Client: My target is the bifunctional protein PyrR from Streptococcus pyogenes serotype M12: MKTKEIVDDVTMKRAITRITYEIIERNKQLDNVVLAGIKTRGVFLARRIQERLHQLEGLDLPIGELDIKPFRDDMRVEEDTTLMSVDITGKDVILIDDVLYTGRTIRAAIDNLVSLGRPARVSLAVLVDRGHRELPIRADYVGKNIPTSSVEEIVVEVVEVDGRDRVSIIDPT

The starting design is an 80-residue minibinder: MRKKRLTSKEFRELRKKYAGSNKESKKGVAIFDLLAFATAAMFIDNDEEFLEHTKEEAKEVFTEEEIEKIIEEIEKAGNR

Modelled complex:
Amino acid sequence: MKTKEIVDDVTMKRAITRITYEIIERNKQLDNVVLAGIKTRGVFLARRIQERLHQLEGLDLPIGELDIKPFRDDMRVEEDTTLMSVDITGKDVILIDDVLYTGRTIRAAIDNLVSLGRPARVSLAVLVDRGHRELPIRADYVGKNIPTSSVEEIVVEVVEVDGRDRVSIIDPT
Amino acid sequence: MRKKRLTSKEFRELRKKYAGSNKESKKGVAIFDLLAFATAAMFIDNDEEFLEHTKEEAKEVFTEEEIEKIIEEIEKAGNR
Repeated sequence: MKTKEIVDDVTMKRAITRITYEIIERNKQLDNVVLAGIKTRGVFLARRIQERLHQLEGLDLPIGELDIKPFRDDMRVEEDTTLMSVDITGKDVILIDDVLYTGRTIRAAIDNLVSLGRPARVSLAVLVDRGHRELPIRADYVGKNIPTSSVEEIVVEVVEVDGRDRVSIIDPT
Repeated sequence: MRKKRLTSKEFRELRKKYAGSNKESKKGVAIFDLLAFATAAMFIDNDEEFLEHTKEEAKEVFTEEEIEKIIEEIEKAGNR
């Protein structure tokens, strides 16, 4: 088993800054934008984007947390911990996750959103796109494209949960 | 008096000025990164090492004279 660091804390900060500026550039009405972090690490990334947006534009975008487990077709979940305090109908929702892999997590997140309302638009921001999409789902904002083999695992660590900011590739061989 | 930072309009105007309309070109990507990271380093994070790193990366695409002019434009916006 070999672990290779591919994103350090400085590089993660740069990625978040780039994603934030791209969101600003592509959204004419930031006051219609709602951020939705996919639990667990997507929530902390979304909060960082929200903070960066505040620092840059002086705006406090609404932010929510999505639990995708009730909407995965391969899971049994007893509790939905989704927390969305704002009506998303007619809003431009940006989903935020740590890694885009097959697209199945994102599909489940979209299913969650449509159970809550009718957003005008849904776009996707991910810190890492590792490839291997099995659905026609692309990220609109990508921090870093990191192609991996099917046996490699990407691990995203954030200070809020893991005590540090880091992205690593784990090769089991 | 608090320093202002580039508005979205100013950001877009500078990006077009130094890289034209092709956002995916080497210049398009480099100007976006330079504007975004330098603004954050100068006005939000107050991080001189991050600013210098950003300027060094930009030298792969822009001359030092171009970079200094771009930084001056960012500072000018901050002083309005």

How does it sit on the target?

Consultant: Every structure and binding effect discussed here is computed, not measured. The binder's second helix lies across a mostly helical site. Its Phe32, Ala36 and Phe37 cover the target stretch from Arg14 to Glu22, while its Ile44 and Asp45 reach a patch around the target's Arg52, Gln55 and Leu56. The first binder helix approaches the target's Tyr21 and Glu25, and the third meets the target's Val10 and Arg14. Each trial is compared with the template, meaning the best design so far.

Client: What does D45H do in the second helix?

Consultant: It gives a predicted loss. The binder's Asp45 forms salt bridges with the target's Lys13 and Arg52, and with histidine there is no reliable placement of the binder. A mostly neutral ring is probably a poor substitute for a negative charge between two positive groups.

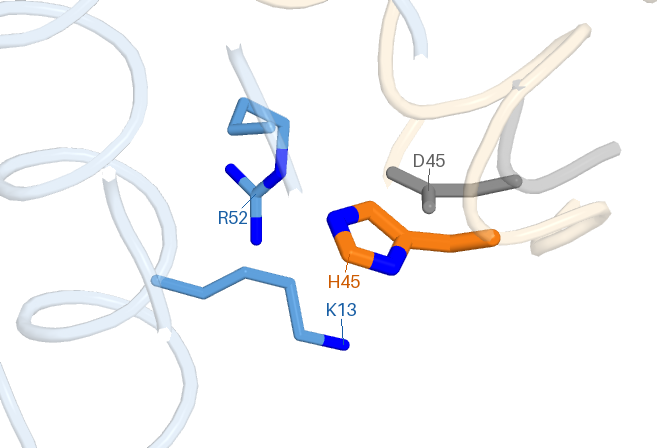
D45H beside target Lys13 and Arg52, with the old side chain gray, the new one orange and target residues blue. Only one of the repeated predictions is pictured each time, with dashes for its possible hydrogen bonds; the text counts only contacts that most of the models share.

Client: And F32R, in the same helix?

Consultant: That swap scores below the template. The binder's Phe32 rests against the target's Arg18, Tyr21 and Glu22. The variant's position is uncertain, so its contacts are unknown, but losing a broad, nonpolar ring is a plausible cause.

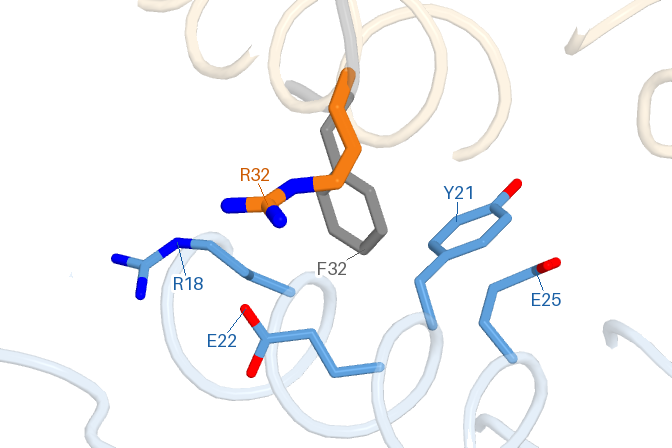
F32R with target Arg18, Tyr21, Glu22 and Glu25.

Client: How about R12Y in the first helix?

Consultant: The prediction is essentially unchanged. The binder's Arg12 only grazes the target's Glu25, and tyrosine finds no lasting partner, so this template seems to have little to lose there.

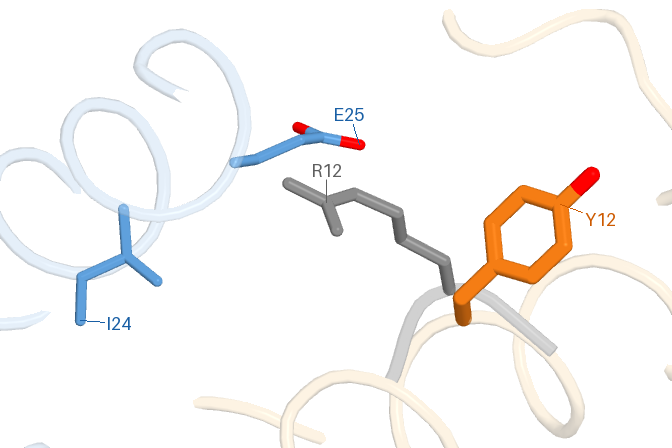
R12Y near target Ile24 and Glu25.

Client: What happens with A36Q in the second helix?

Consultant: It is predicted to destabilize the complex. The binder's Ala36 sets its methyl group against the target's Tyr21, whereas the glutamine variant cannot be placed with confidence. The longer, polar side chain may not fit so close to the ring.

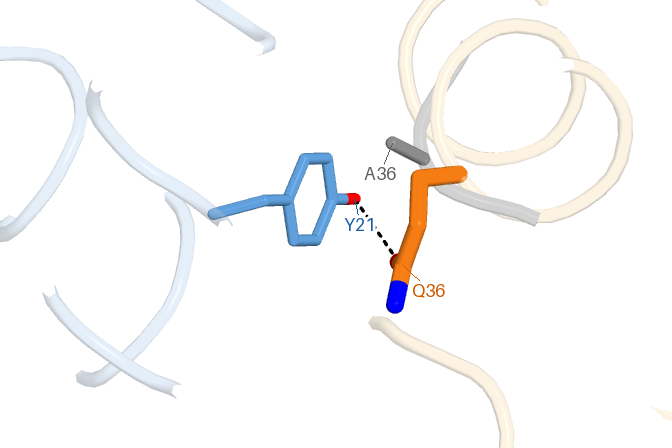
A36Q beside target Tyr21.

Client: And F50Y in the third helix?

Consultant: It scores about level with the template, which keeps Phe50. Either ring lies against the target's Val10 and Arg14, so the added hydroxyl appears tolerated without contributing much.

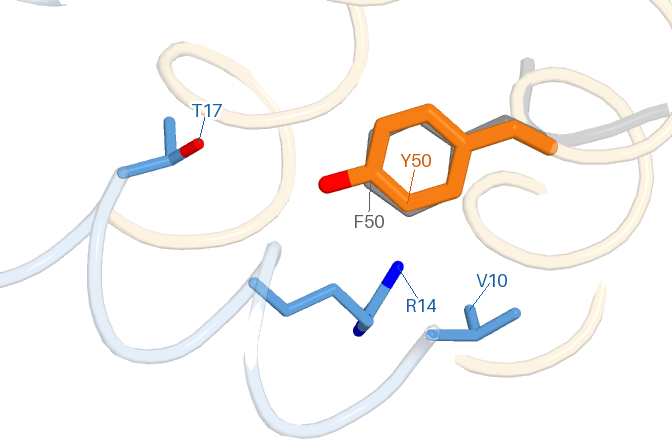
F50Y with target Val10, Arg14 and Thr17.

Client: What does R12I do?

Consultant: The modelled interaction stays about the same, and Arg12 remains. Isoleucine gives up arginine's faint touch on the target's Glu25 and makes no persistent contact. Elsewhere, the target's Arg14 gains packing from the binder's His53 and loses a hydrogen bond from the binder's Thr54.

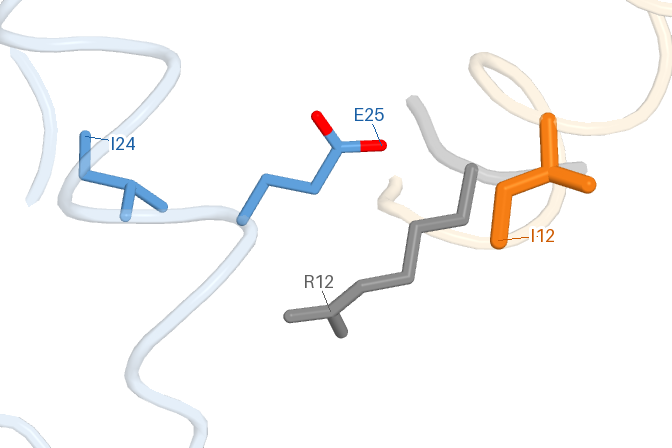
R12I near target Ile24 and Glu25.

Client: What about R5H, in the loop before the first helix?

Consultant: This is a predicted gain, and His5 enters the template. The binder's Arg5 hydrogen-bonds to the backbone of the target's Gln55 and Leu56 and leans on Leu56. Histidine keeps both Leu56 contacts and drops the bond to Gln55. A less flexible side chain may cost less to hold in place, but the contacts alone do not explain the gain.

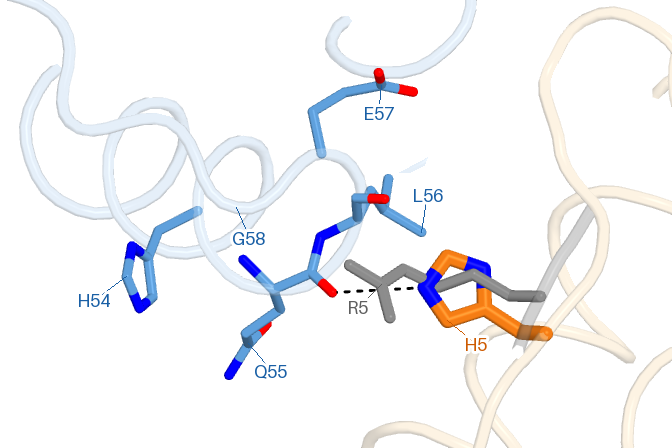
R5H alongside the target segment from His54 to Gly58.

Client: How does F11W fare in the first helix?

Consultant: The modelled interaction gets weaker. The binder's Phe11 packs against the target's Tyr21, and so does tryptophan. The larger ring may fit less well, though the contacts show no clear cause.

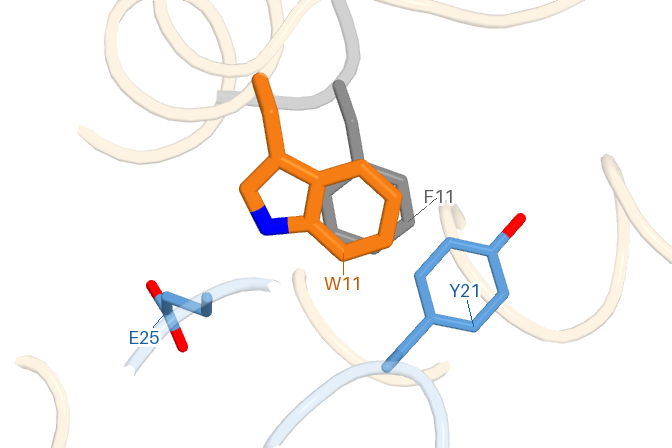
F11W with target Tyr21 and Glu25.

Client: And I44Q in the second helix?

Consultant: It brings a large predicted loss. The binder's Ile44 nestles against the target's Gln55 and Leu56. Glutamine still meets Gln55 and adds hydrogen bonds to it and to the target's Arg52, but loses Leu56. Those bonds, which compete with water, apparently cannot repay the lost hydrophobic contact.

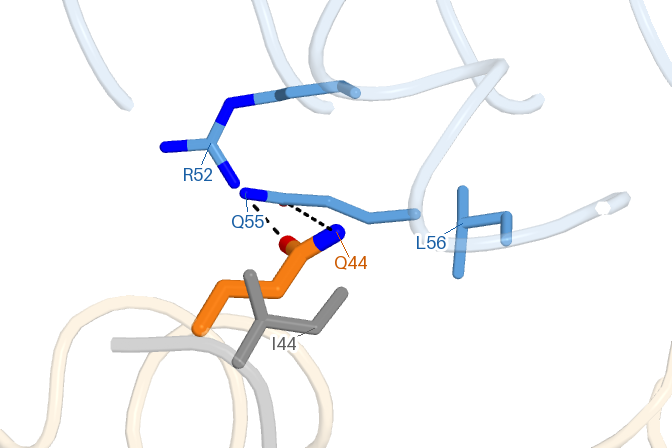
I44Q among target Arg52, Gln55 and Leu56.

Client: What about I44S at the same position?

Consultant: It scores far below the template, and no dependable bound arrangement emerges. Serine is small and polar, and probably cannot cover the target's Leu56 as isoleucine does. Both swaps suggest a need for nonpolar bulk here.

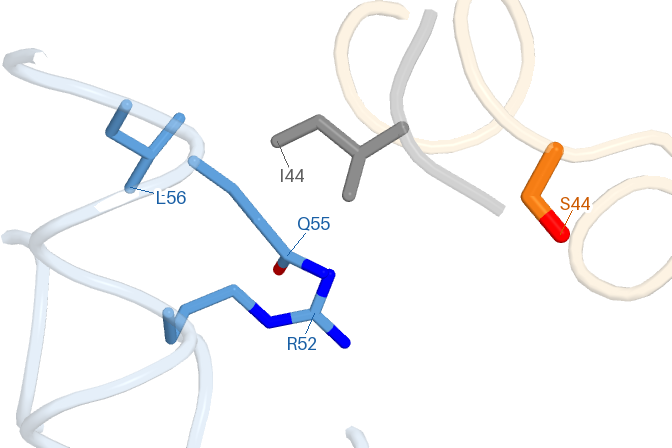
I44S, laid onto the earlier design's pose, with target Arg52, Gln55 and Leu56.

Client: What does F32H do?

Consultant: It is predicted to destabilize the complex greatly. Where phenylalanine presses on the target's Arg18, Tyr21 and Glu22, histidine only skims those residues and Glu25. Together with F32R, this suggests that the position needs a sizeable hydrophobic face, and that being aromatic is not enough.

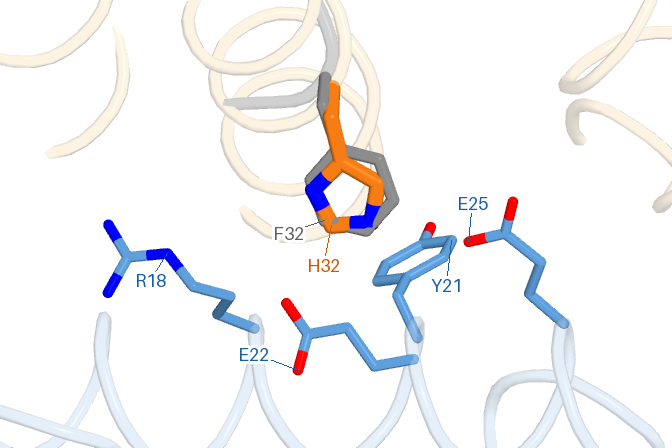
F32H with target Arg18, Tyr21, Glu22 and Glu25.

Client: And F11M?

Consultant: The result is a predicted loss. Methionine still reaches the target's Tyr21, so again the contacts leave the cause open. Since a larger ring and a flexible chain both fall short, phenylalanine's particular shape may matter.

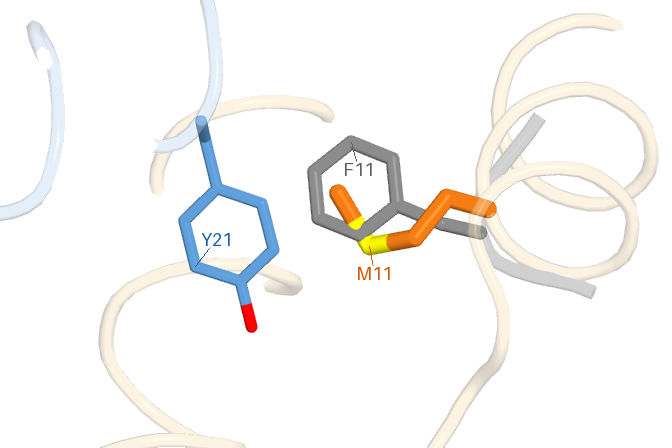
F11M beside target Tyr21.

Client: What happens with K23E, in the loop after the first helix?

Consultant: The modelled interaction gets stronger, so Glu23 joins His5 in the template. The binder's Lys23 forms a salt bridge with the target's Glu25, while glutamate holds no stable target contact. The binder's Arg12 now bridges to Glu25 instead. Farther away, binder Phe50 leaves target Val10, and binder Glu57 loses its salt bridge to target Arg14. Arg12 may be the better partner for Glu25, which would make the benefit indirect.

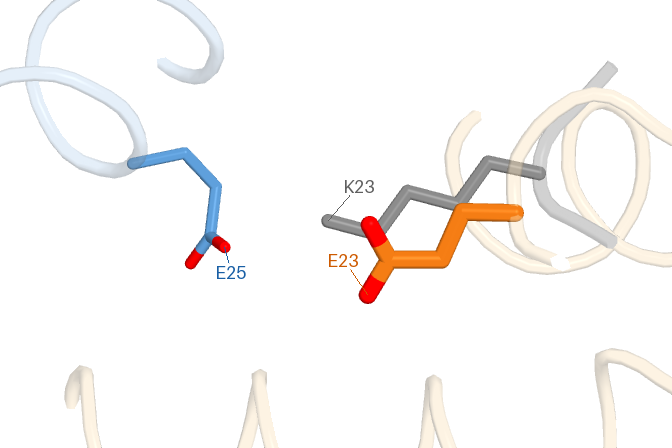
K23E near target Glu25.

Client: How does R12I fare on this template?

Consultant: Here it causes a large predicted loss. The binder's Arg12 now both packs and pairs with the target's Glu25, which isoleucine hardly reaches. The binder's Glu23 also ends up near Glu25, negative beside negative, and the return of the Phe50 and Glu57 contacts does not compensate. The earlier swap was probably harmless because Lys23 was there to pair with Glu25. A residue's importance can change with its neighbours.

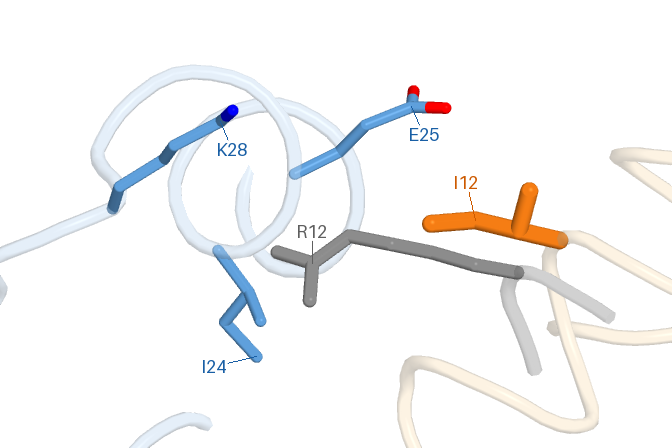
R12I with target Ile24, Glu25 and Lys28.

Client: What about T39D in the second helix?

Consultant: It is predicted to stabilize the complex, and Asp39 is carried forward. The binder's Thr39 just brushes the target's Tyr21, whereas aspartate packs against it and makes a hydrogen bond. A carboxylate is a good acceptor for a tyrosine hydroxyl, which may explain the gain. Binder Phe50 also regains target Val10, and binder Glu57 its bridge to target Arg14.

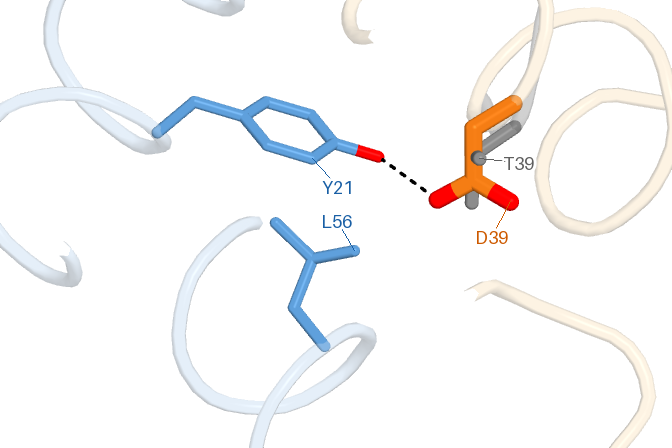
T39D with target Tyr21 and Leu56.

Client: And S8T in the first helix?

Consultant: There is no appreciable predicted change, so Ser8 stays. Serine hydrogen-bonds to the target's Glu57, while threonine makes only glancing contact with the target's Ile24, Glu25 and Glu57. That bond seems to count for little.

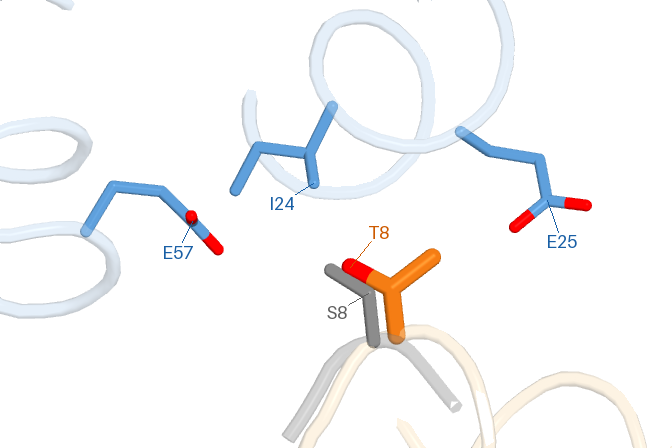
S8T near target Ile24, Glu25 and Glu57.

Client: What does F37T do in the second helix?

Consultant: It scores above the template and is kept. The binder's Phe37 covers the target's Arg14, Thr17 and Arg18, and threonine retains the first two. The binder's Asp33 now packs against Arg18 and adds a salt bridge to Arg14, while its Phe32 extends to the target's Glu25. The Phe50 contact and Glu57 bridge restored with T39D are lost again. Removing the bulky ring may let the target's arginines settle around Asp33.

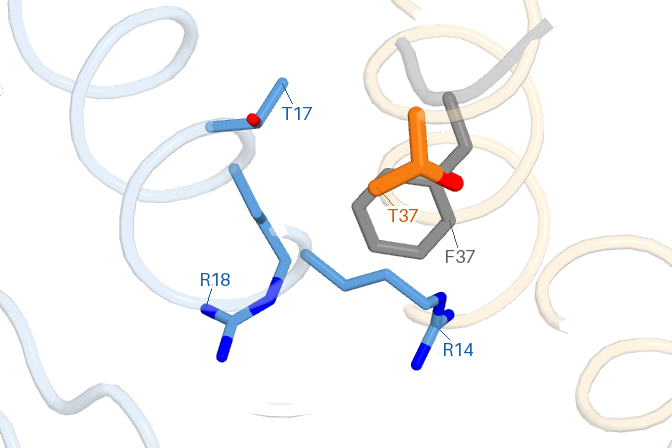
F37T with target Arg14, Thr17 and Arg18.

Client: Which design is best overall?

Consultant: The one combining R5H, K23E, F37T and T39D, which scores far above the start and has a confidently predicted interface: MRKKHLTSKEFRELRKKYAGSNEESKKGVAIFDLLATADAAMFIDNDEEFLEHTKEEAKEVFTEEEIEKIIEEIEKAGNR

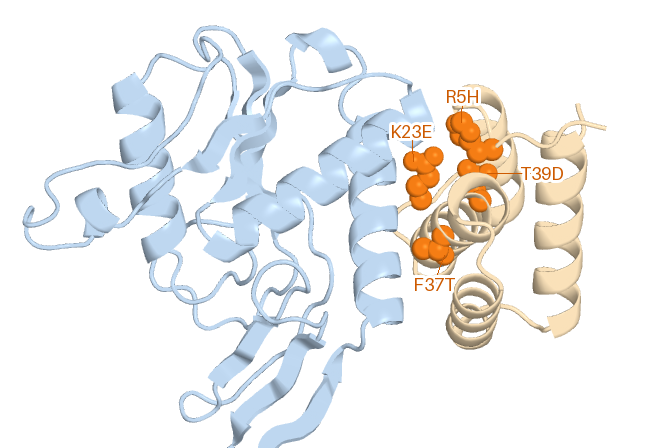
The whole final complex, with the target pale blue, the binder pale orange and side chains that differ from the start as orange spheres.

Client: So what does this target want from a binder?

Consultant: The predictions favor close nonpolar packing around the target's Tyr21, supplied by the binder's Phe11, Phe32 and small Ala36, with Asp39 adding a hydrogen bond. At the target's Leu56, they favor a hydrophobic side chain like the binder's Ile44, with His5 bonding to the target backbone.

Around these patches, they favor complementary charges. The binder's Asp45 pairs with the target's Lys13 and Arg52, and its Asp33 with the target's Arg14 and Arg18, next to a compact Thr37 on the binder. The target's Glu25 takes positive partners, here the binder's Arg12 and Arg15.

On the binder, the predictions argue against polar replacements at positions 32 and 44, a long side chain at 36, tryptophan or methionine at 11, and giving up the acid at 45. Once position 23 is glutamate, they strongly favor keeping Arg12.